The target is a GNAT family N-acetyltransferase from Actinomycetes.

Target sequence: MLTASGGLLLHPWERADAPAFLSAYQDDEIRRWHTRRPSNETQVREWFDTYRQDWEREMGGHWAITRDGGEVLGRIALRGLDFDDGIAGVAYWVLPAARGAGVASRALTSLTTWALDEIGFHRLELDHSTRNTVSCRVATKCGYLLEGTKRSAAVHDDGRHDMHLHACIRGI

Starting nanobody, numbered sequentially along the chain: EVQLVESGGGLVQTGDSLRLSCAASGSTSSRLIRAWFRQAPGKQRELVARVWSSGTANYADFAKVRFTISRDTAKQTVYLQMSSLRPEDTAVYYCAVIGIAGRYWGQGTQVTVSS

Modelled complex:
């Protein structure tokens, strides 16, 4: 469980959160950028079980972004943990009702500070479609500097996308 | 599950060197971050150094010049080589194994540096 500014709380996904998680994948913006999607609440609970197992096995962390532990505002995750070189990846999405209030930036800053300062990762990576200008601005605002463009690196519903690679590095 | 045993502490004089060791056991400990922290009486526990499984290390400012962290993967052991010791280095030194789900601590080993 992690805190962020403005009354945000990052907590592990719980079974009661399954409807909110599933409803996110009915949103056009979330669907545009996220192609792996649960089909129903049973599958969401299976995903939550996998998230708990990943946590226990040091494979990744997955959090609901909430207003003081209540209303679900989004998702943030730490994945691809490389303890050999101190590298991990970050991914997130934000629900429509929570957009425009800095939720993504505050959650990303909180996770970034925790991962770099408390855990000790050296480098956090964030990828997004080059067409996702909102994600690009959030990354830049949070100190995730653009390092390059990976051409044709992801498949979305409308075809292949080029992907920006951003990174935030502990004390250069 | 991870178990940590520190050794190598003691009473030394200003200017001396000392090598701390910490042996770890457990199935996940070899890939996680190793660290040394220290705690002087009445003060907060503070990071001394971290080392990733590749051997790359990161140091607190006070430790950059005088201390070296290293690890021996075959022995599951992390070391802290301390040189040019000063009275302000007097503290209990703790080794740690750090992951996202948990942080594991040893019992600590006392280092006392006399004038």

All structures here are models, and every effect on binding is predicted from them rather than measured.

The first round mutates the binder's serine 53 to glycine in CDR2, where the serine hydrogen-bonds to the target's Phe83 backbone and to Asp84. Predicted binding is stronger, and this becomes the best design so far. Gly53 keeps the backbone-to-backbone bond with Phe83, which suggests that the hydroxyl is dispensable, although the contacts do not explain the gain.

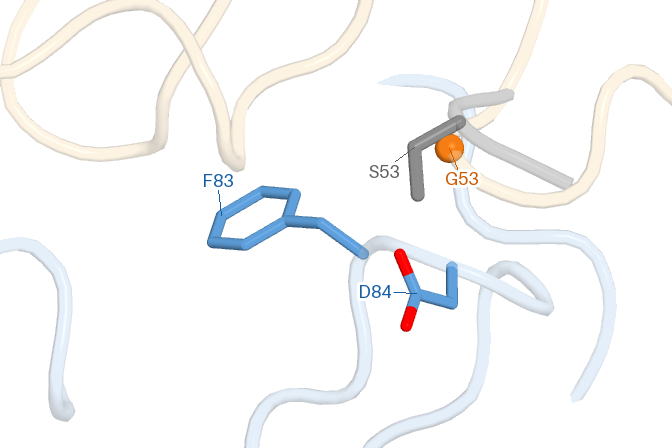
Serine 53 to glycine beside Phe83 and Asp84, with the old side chain gray, the new one orange and target residues blue. Dashes in these pictures mark polar contacts in a single prediction; the discussion ignores those that don't recur across predictions.

Round two changes alanine 101 to serine in CDR3. The alanine rests against the target's Trp55, and its backbone bonds to Glu58. Predicted affinity is about the same, so alanine stays. Serine adds hydrogen bonds to Glu58 and the Trp55 backbone, which may only repay the cost of removing water from its hydroxyl.

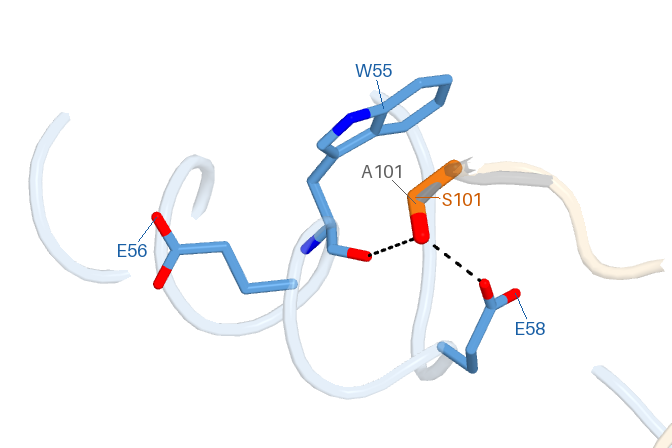
Alanine 101 to serine, with target Trp55, Glu56 and Glu58.

Next comes glycine 99 to asparagine, at a CDR3 position that only grazes the target's Glu58, Phe83 and Ile119. Predicted affinity falls sharply. Asn99 packs against Glu58 and hydrogen-bonds to it, but the binder's Ala101 loses its own bond to that residue, and Ile100 loses contact with target Ile119. The added side chain probably disturbs the loop.

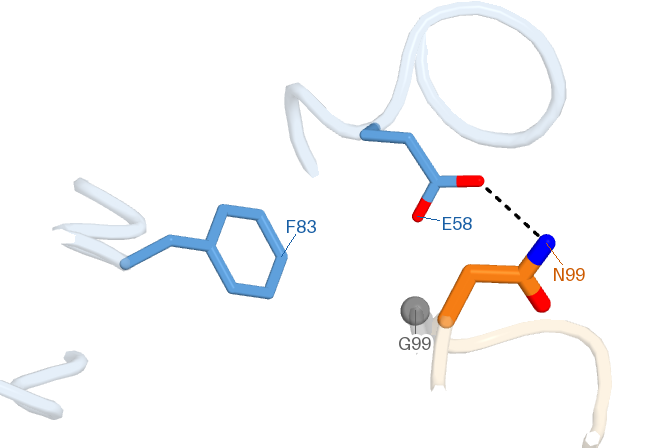
Glycine 99 to asparagine, with target Glu58 and Phe83.

In CDR1, arginine 31 to methionine replaces a residue that lies against the target's Phe83 and bonds to the Glu58 backbone. Predicted binding is much weaker. Met31 finds no stable contact, and the nanobody adopts a different pose. Methionine cannot donate a side-chain hydrogen bond, so an anchor is likely lost.

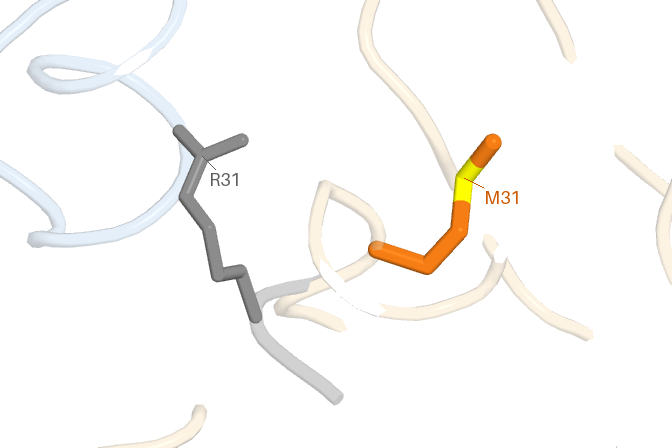
Arginine 31 to methionine, with the old binder laid onto the new pose and no target residue close enough to draw.

Round five mutates the neighboring leucine 32 to isoleucine, where the leucine packs against the target's Glu58 and Phe83. Predicted affinity falls. Ile32 only brushes Phe83, and the binder's Ile100 loses contact with target Phe121. Branching nearer the backbone appears to fit this surface less well.

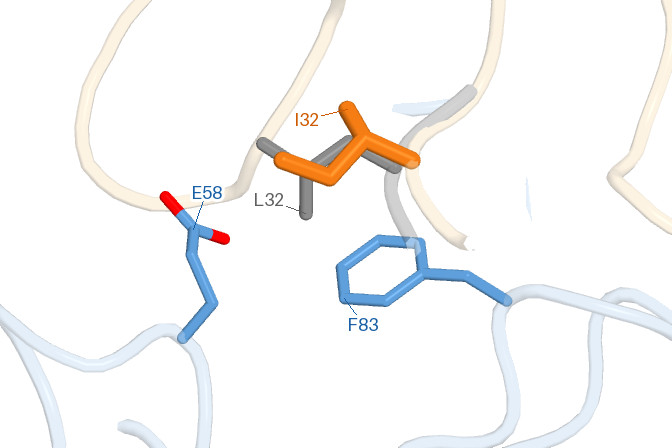
Leucine 32 to isoleucine, with target Glu58 and Phe83.

Glycine 99 to serine revisits the light contact with the target's Glu58, Phe83 and Ile119. The result is far weaker predicted binding. Like asparagine, serine bonds to Glu58 while the binder's Ala101 loses its bond there and Ile100 parts from target Ile119. Even a small side chain seems to upset the loop.

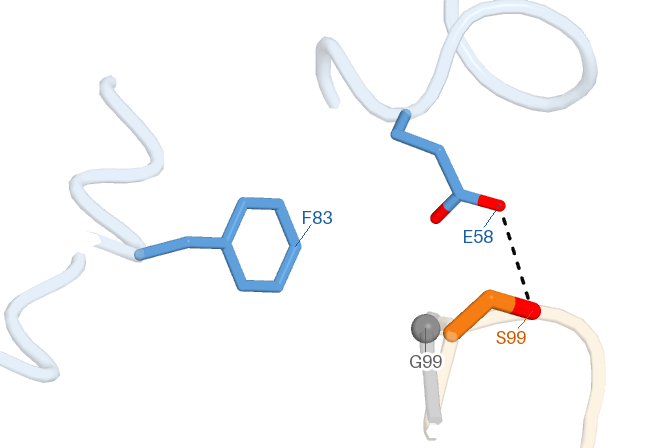
Glycine 99 to serine, with target Glu58 and Phe83.

Round seven changes isoleucine 33 to arginine, at a CDR1 position packed against the target's Phe83, Ile119 and Gly120. Predicted affinity falls steeply. Arg33 trades that packing for a hydrogen bond to the Ile119 backbone, while the binder's Trp52 and Asn58 lose their contacts with target His122 and Arg170, respectively. A long, charged side chain probably suits this nonpolar patch poorly.

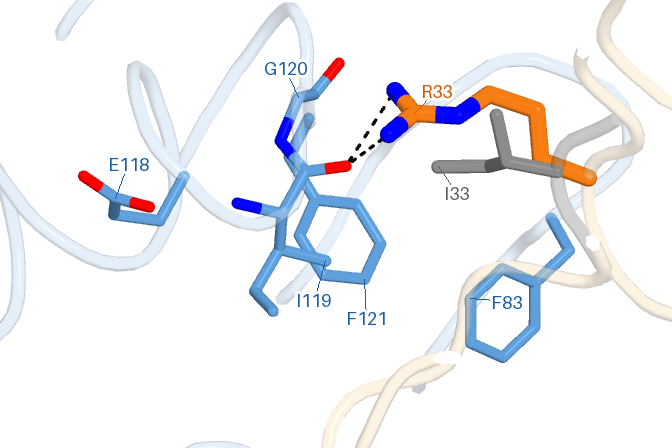
Isoleucine 33 to arginine, with target Phe83 and Glu118 through Phe121.

Alanine 101 to lysine puts a positive charge where the binder meets the target's Trp55 and Glu58. Predicted binding is essentially unchanged, and the mutation is not kept. Lys101 packs against both and forms a salt bridge with Glu56, while the binder's Ile100 loses contact with target Ile119. The ion pair may be too exposed to water to add much.

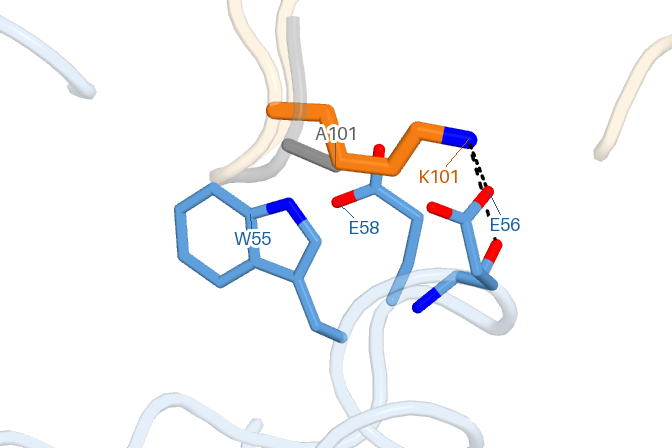
Alanine 101 to lysine, with target Trp55, Glu56 and Glu58.

In round nine, leucine 32 to aspartate replaces the side chain lying against the target's Glu58 and Phe83. Predicted binding becomes much weaker. The pose shifts, and Asp32 hydrogen-bonds to target Trp55 instead. The binder's Ser29 and Arg31 gain polar contacts, but Ile33 leaves target Phe83 and Gly120, and Trp52 leaves Gly86. Lost nonpolar packing and repulsion from Glu58 are plausible causes.

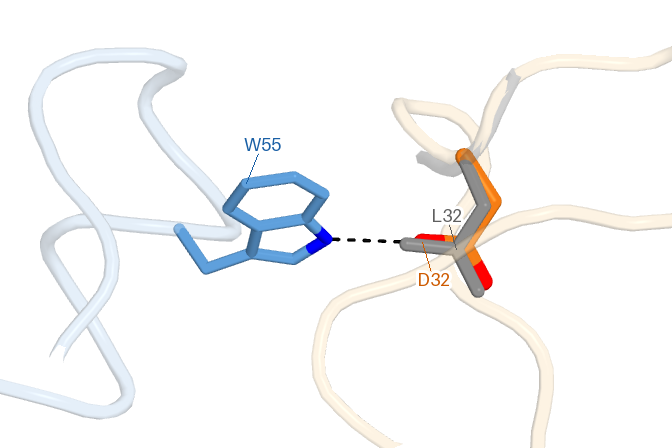
Leucine 32 to aspartate near target Trp55, with the old binder laid onto the new pose.

Alanine 101 to methionine places a long nonpolar side chain at the contact with the target's Trp55 and Glu58. Predicted affinity holds roughly level, and alanine again stays. Met101 packs against both, and the binder's Arg103 gains a salt bridge with target Glu118, but Ile100 loses contact with Ile119 and Phe121. Gains and losses may cancel.

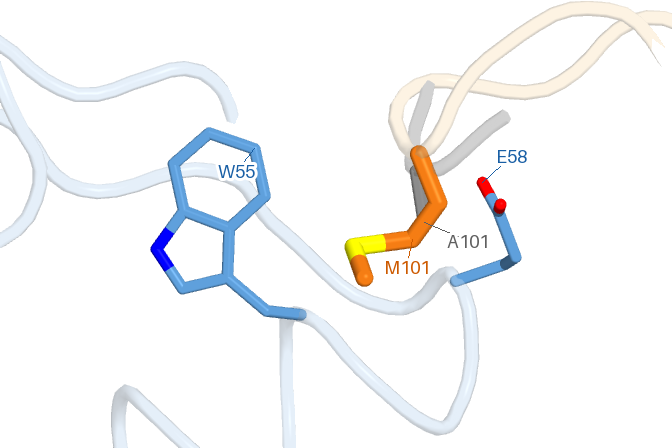
Alanine 101 to methionine, with target Trp55 and Glu58.

Round eleven mutates isoleucine 100 to arginine. This CDR3 residue sits among the target's Trp55, Gly60, Leu81, Trp114, Ile119 and Phe121, with its backbone bonded to Glu58. Predicted affinity falls drastically. The variant has no reliable pose, so its contacts are unknown, but such a hydrophobic pocket is unlikely to accept a buried charge.

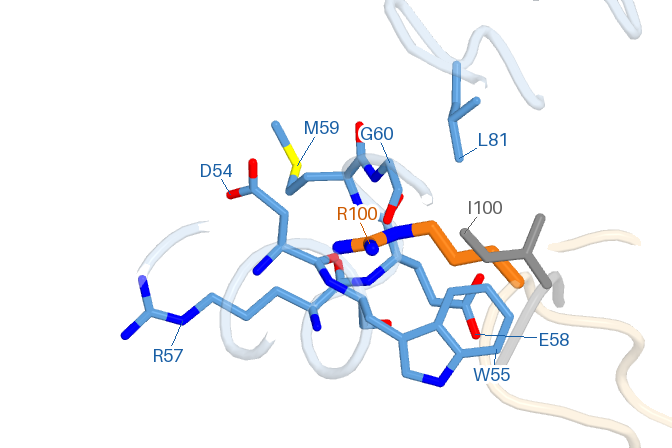
Isoleucine 100 to arginine, laid onto the earlier design's pose, with target residues including Trp55, Glu58, Gly60 and Leu81.

Glycine 99 to valine brings a nonpolar group to the position skirting the target's Glu58, Phe83 and Ile119. Predicted binding is far weaker. Val99 packs against Glu58, and the binder's Trp52 moves toward target Phe83 and Phe121, losing its His122 contact and its bond to the Gly120 backbone. Together with asparagine and serine, this suggests that the loop needs glycine's small size or backbone freedom.

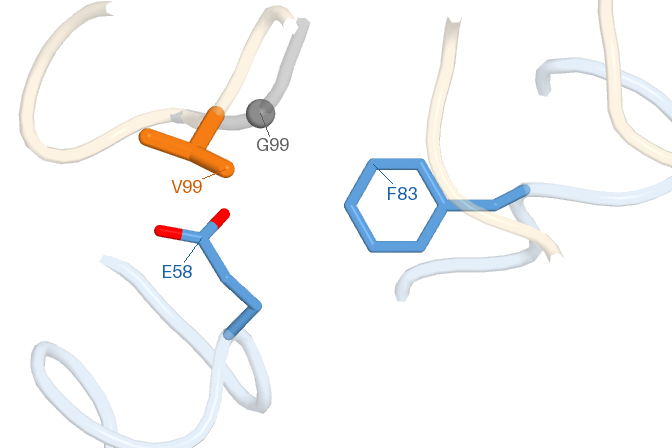
Glycine 99 to valine, with target Glu58 and Phe83.

Round thirteen changes glycine 53 to leucine, where the binder's backbone pairs with that of the target's Phe83. Predicted affinity barely moves, so glycine is retained. Leu53 preserves the pairing and packs against Asp84, and the binder's Ser54 gains a bond to target Asp85. Since bulk is tolerated, the earlier gain may owe more to removing serine's hydroxyl than to making room.

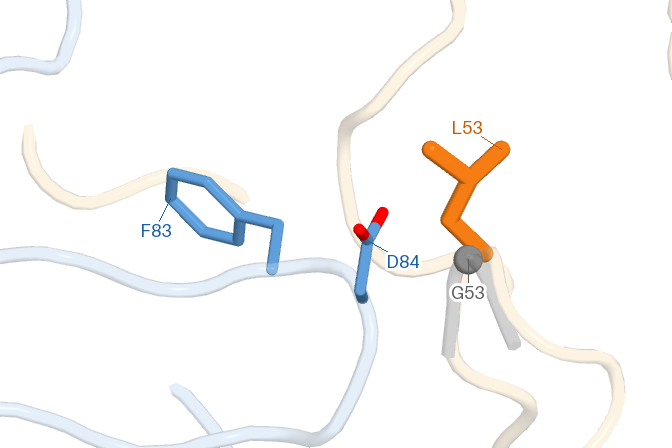
Glycine 53 to leucine, with target Phe83 and Asp84.

The binder's asparagine 58 to aspartate alters a CDR2 residue that hydrogen-bonds to the target's Arg170. Predicted affinity rises, and the variant, which also carries Gly53, becomes the best design so far. The hydrogen bond is now a salt bridge. Aspartate adds a complementary charge with little change in shape, and may also ease repulsion between Arg170 and the binder's nearby Arg50.

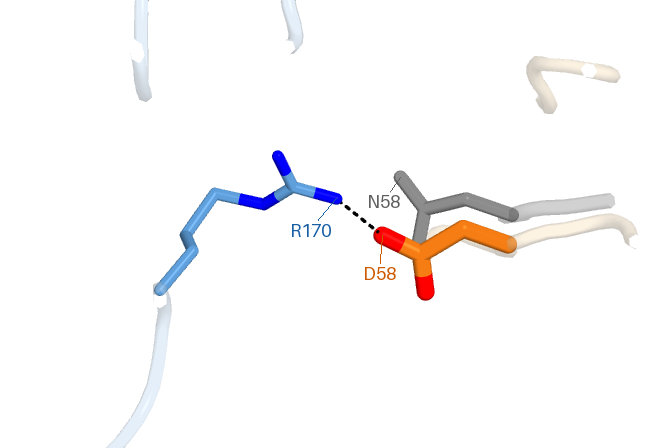
Asparagine 58 to aspartate, with target Arg170.

On this new background, leucine 32 to phenylalanine enlarges the side chain touching the target's Glu58 and Phe83. Predicted binding is weaker. Phe32 reaches the same residues, so the contacts offer no clear explanation. Taken with isoleucine and aspartate, the result suggests that leucine's shape matters as well as its nonpolar character.

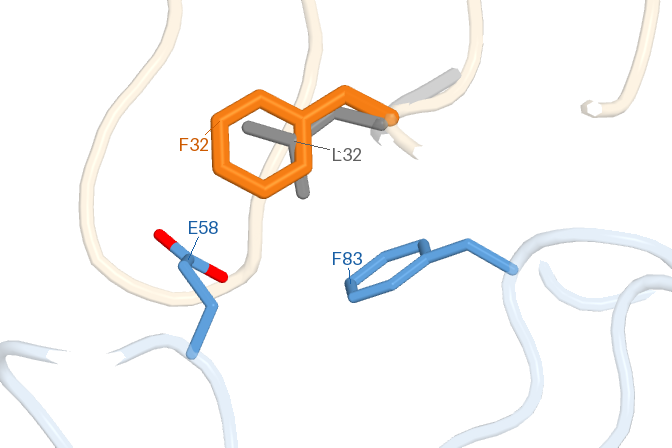
Leucine 32 to phenylalanine, with target Glu58 and Phe83.

Round sixteen mutates arginine 50 to threonine in CDR2. The arginine packs against the target's Gly120 and lies close to the like-charged Arg170. Predicted affinity falls. Thr50 makes no lasting target contact, and the binder's Ile100 loses touch with target Ile119. Arginine's reach apparently outweighs any repulsion, at least with the binder's Asp58 present.

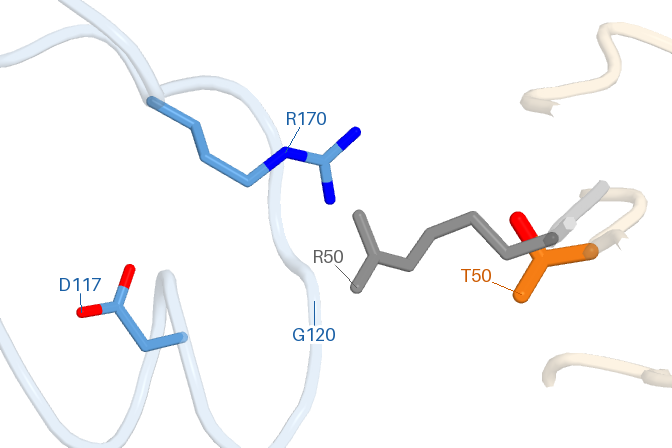
Arginine 50 to threonine, with target Asp117, Gly120 and Arg170.

Isoleucine 100 to arginine is repeated with Asp58 in the binder, again replacing the residue enclosed by the target's Trp55, Leu81, Trp114 and their neighbors. Predicted binding is much weaker. Once more no dependable pose emerges, which suggests that the added salt bridge cannot make up for a charge at this hydrophobic site.

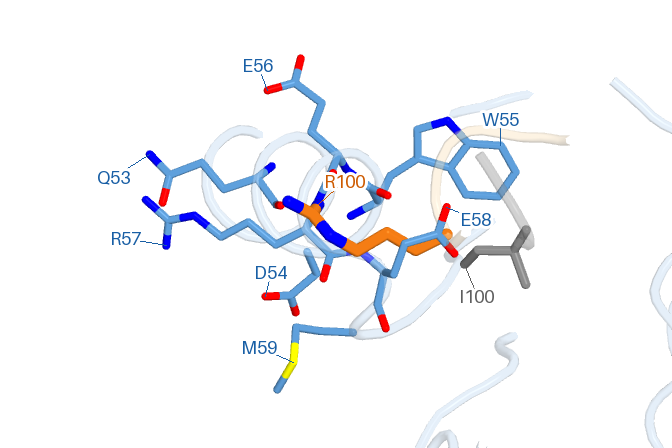
Isoleucine 100 to arginine, laid onto the earlier design's pose, with target Gln53 through Met59.

Round eighteen changes arginine 50 to proline, at the position against the target's Gly120 and near Arg170. Predicted affinity falls sharply. Pro50 only grazes Arg170, and the binder's Ile100 loses contact with target Ile119 and Phe121. Like threonine, proline gives up the Gly120 packing, and it may also distort the binder's strand.

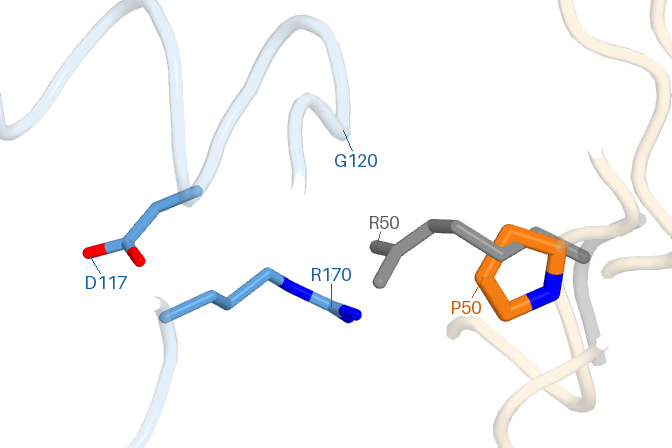
Arginine 50 to proline, with target Asp117, Gly120 and Arg170.

The best design overall combines serine 53 to glycine with asparagine 58 to aspartate. Its interface is modeled with confidence, and its predicted binding is much stronger than that of the starting nanobody.

Final sequence: EVQLVESGGGLVQTGDSLRLSCAASGSTSSRLIRAWFRQAPGKQRELVARVWGSGTADYADFAKVRFTISRDTAKQTVYLQMSSLRPEDTAVYYCAVIGIAGRYWGQGTQVTVSS

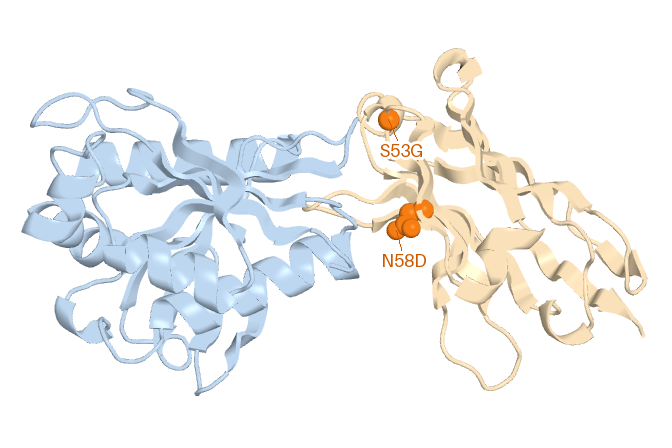
The final complex, with the target pale blue, the binder pale orange and side chains that differ from the start as orange spheres.

For this target, the predictions favor a nonpolar core: the binder's Ile100 in the pocket lined by Trp55, Leu81, Trp114, Ile119 and Phe121, with Leu32 and Ile33 against the target's Phe83. Around that core they favor a side-chain hydrogen-bond donor with the reach of Arg31 for the target's Glu58 backbone, the long Arg50 against Gly120, and an acidic residue at binder position 58 facing Arg170. The binder's Trp52, Ser54, Ile98 and Arg103 also make contacts, but their side chains remain untested.

Binder position 53 pairs with the target through its backbone and does about as well with leucine as with glycine, while position 101 accepts small, charged or long side chains without predicted gain. The predictions argue against adding a side chain at 99, placing charge at 32, 33 or 100, reshaping Leu32, or replacing Arg50 with a short residue. New hydrogen bonds bring no predicted benefit when they come at the expense of the existing fit.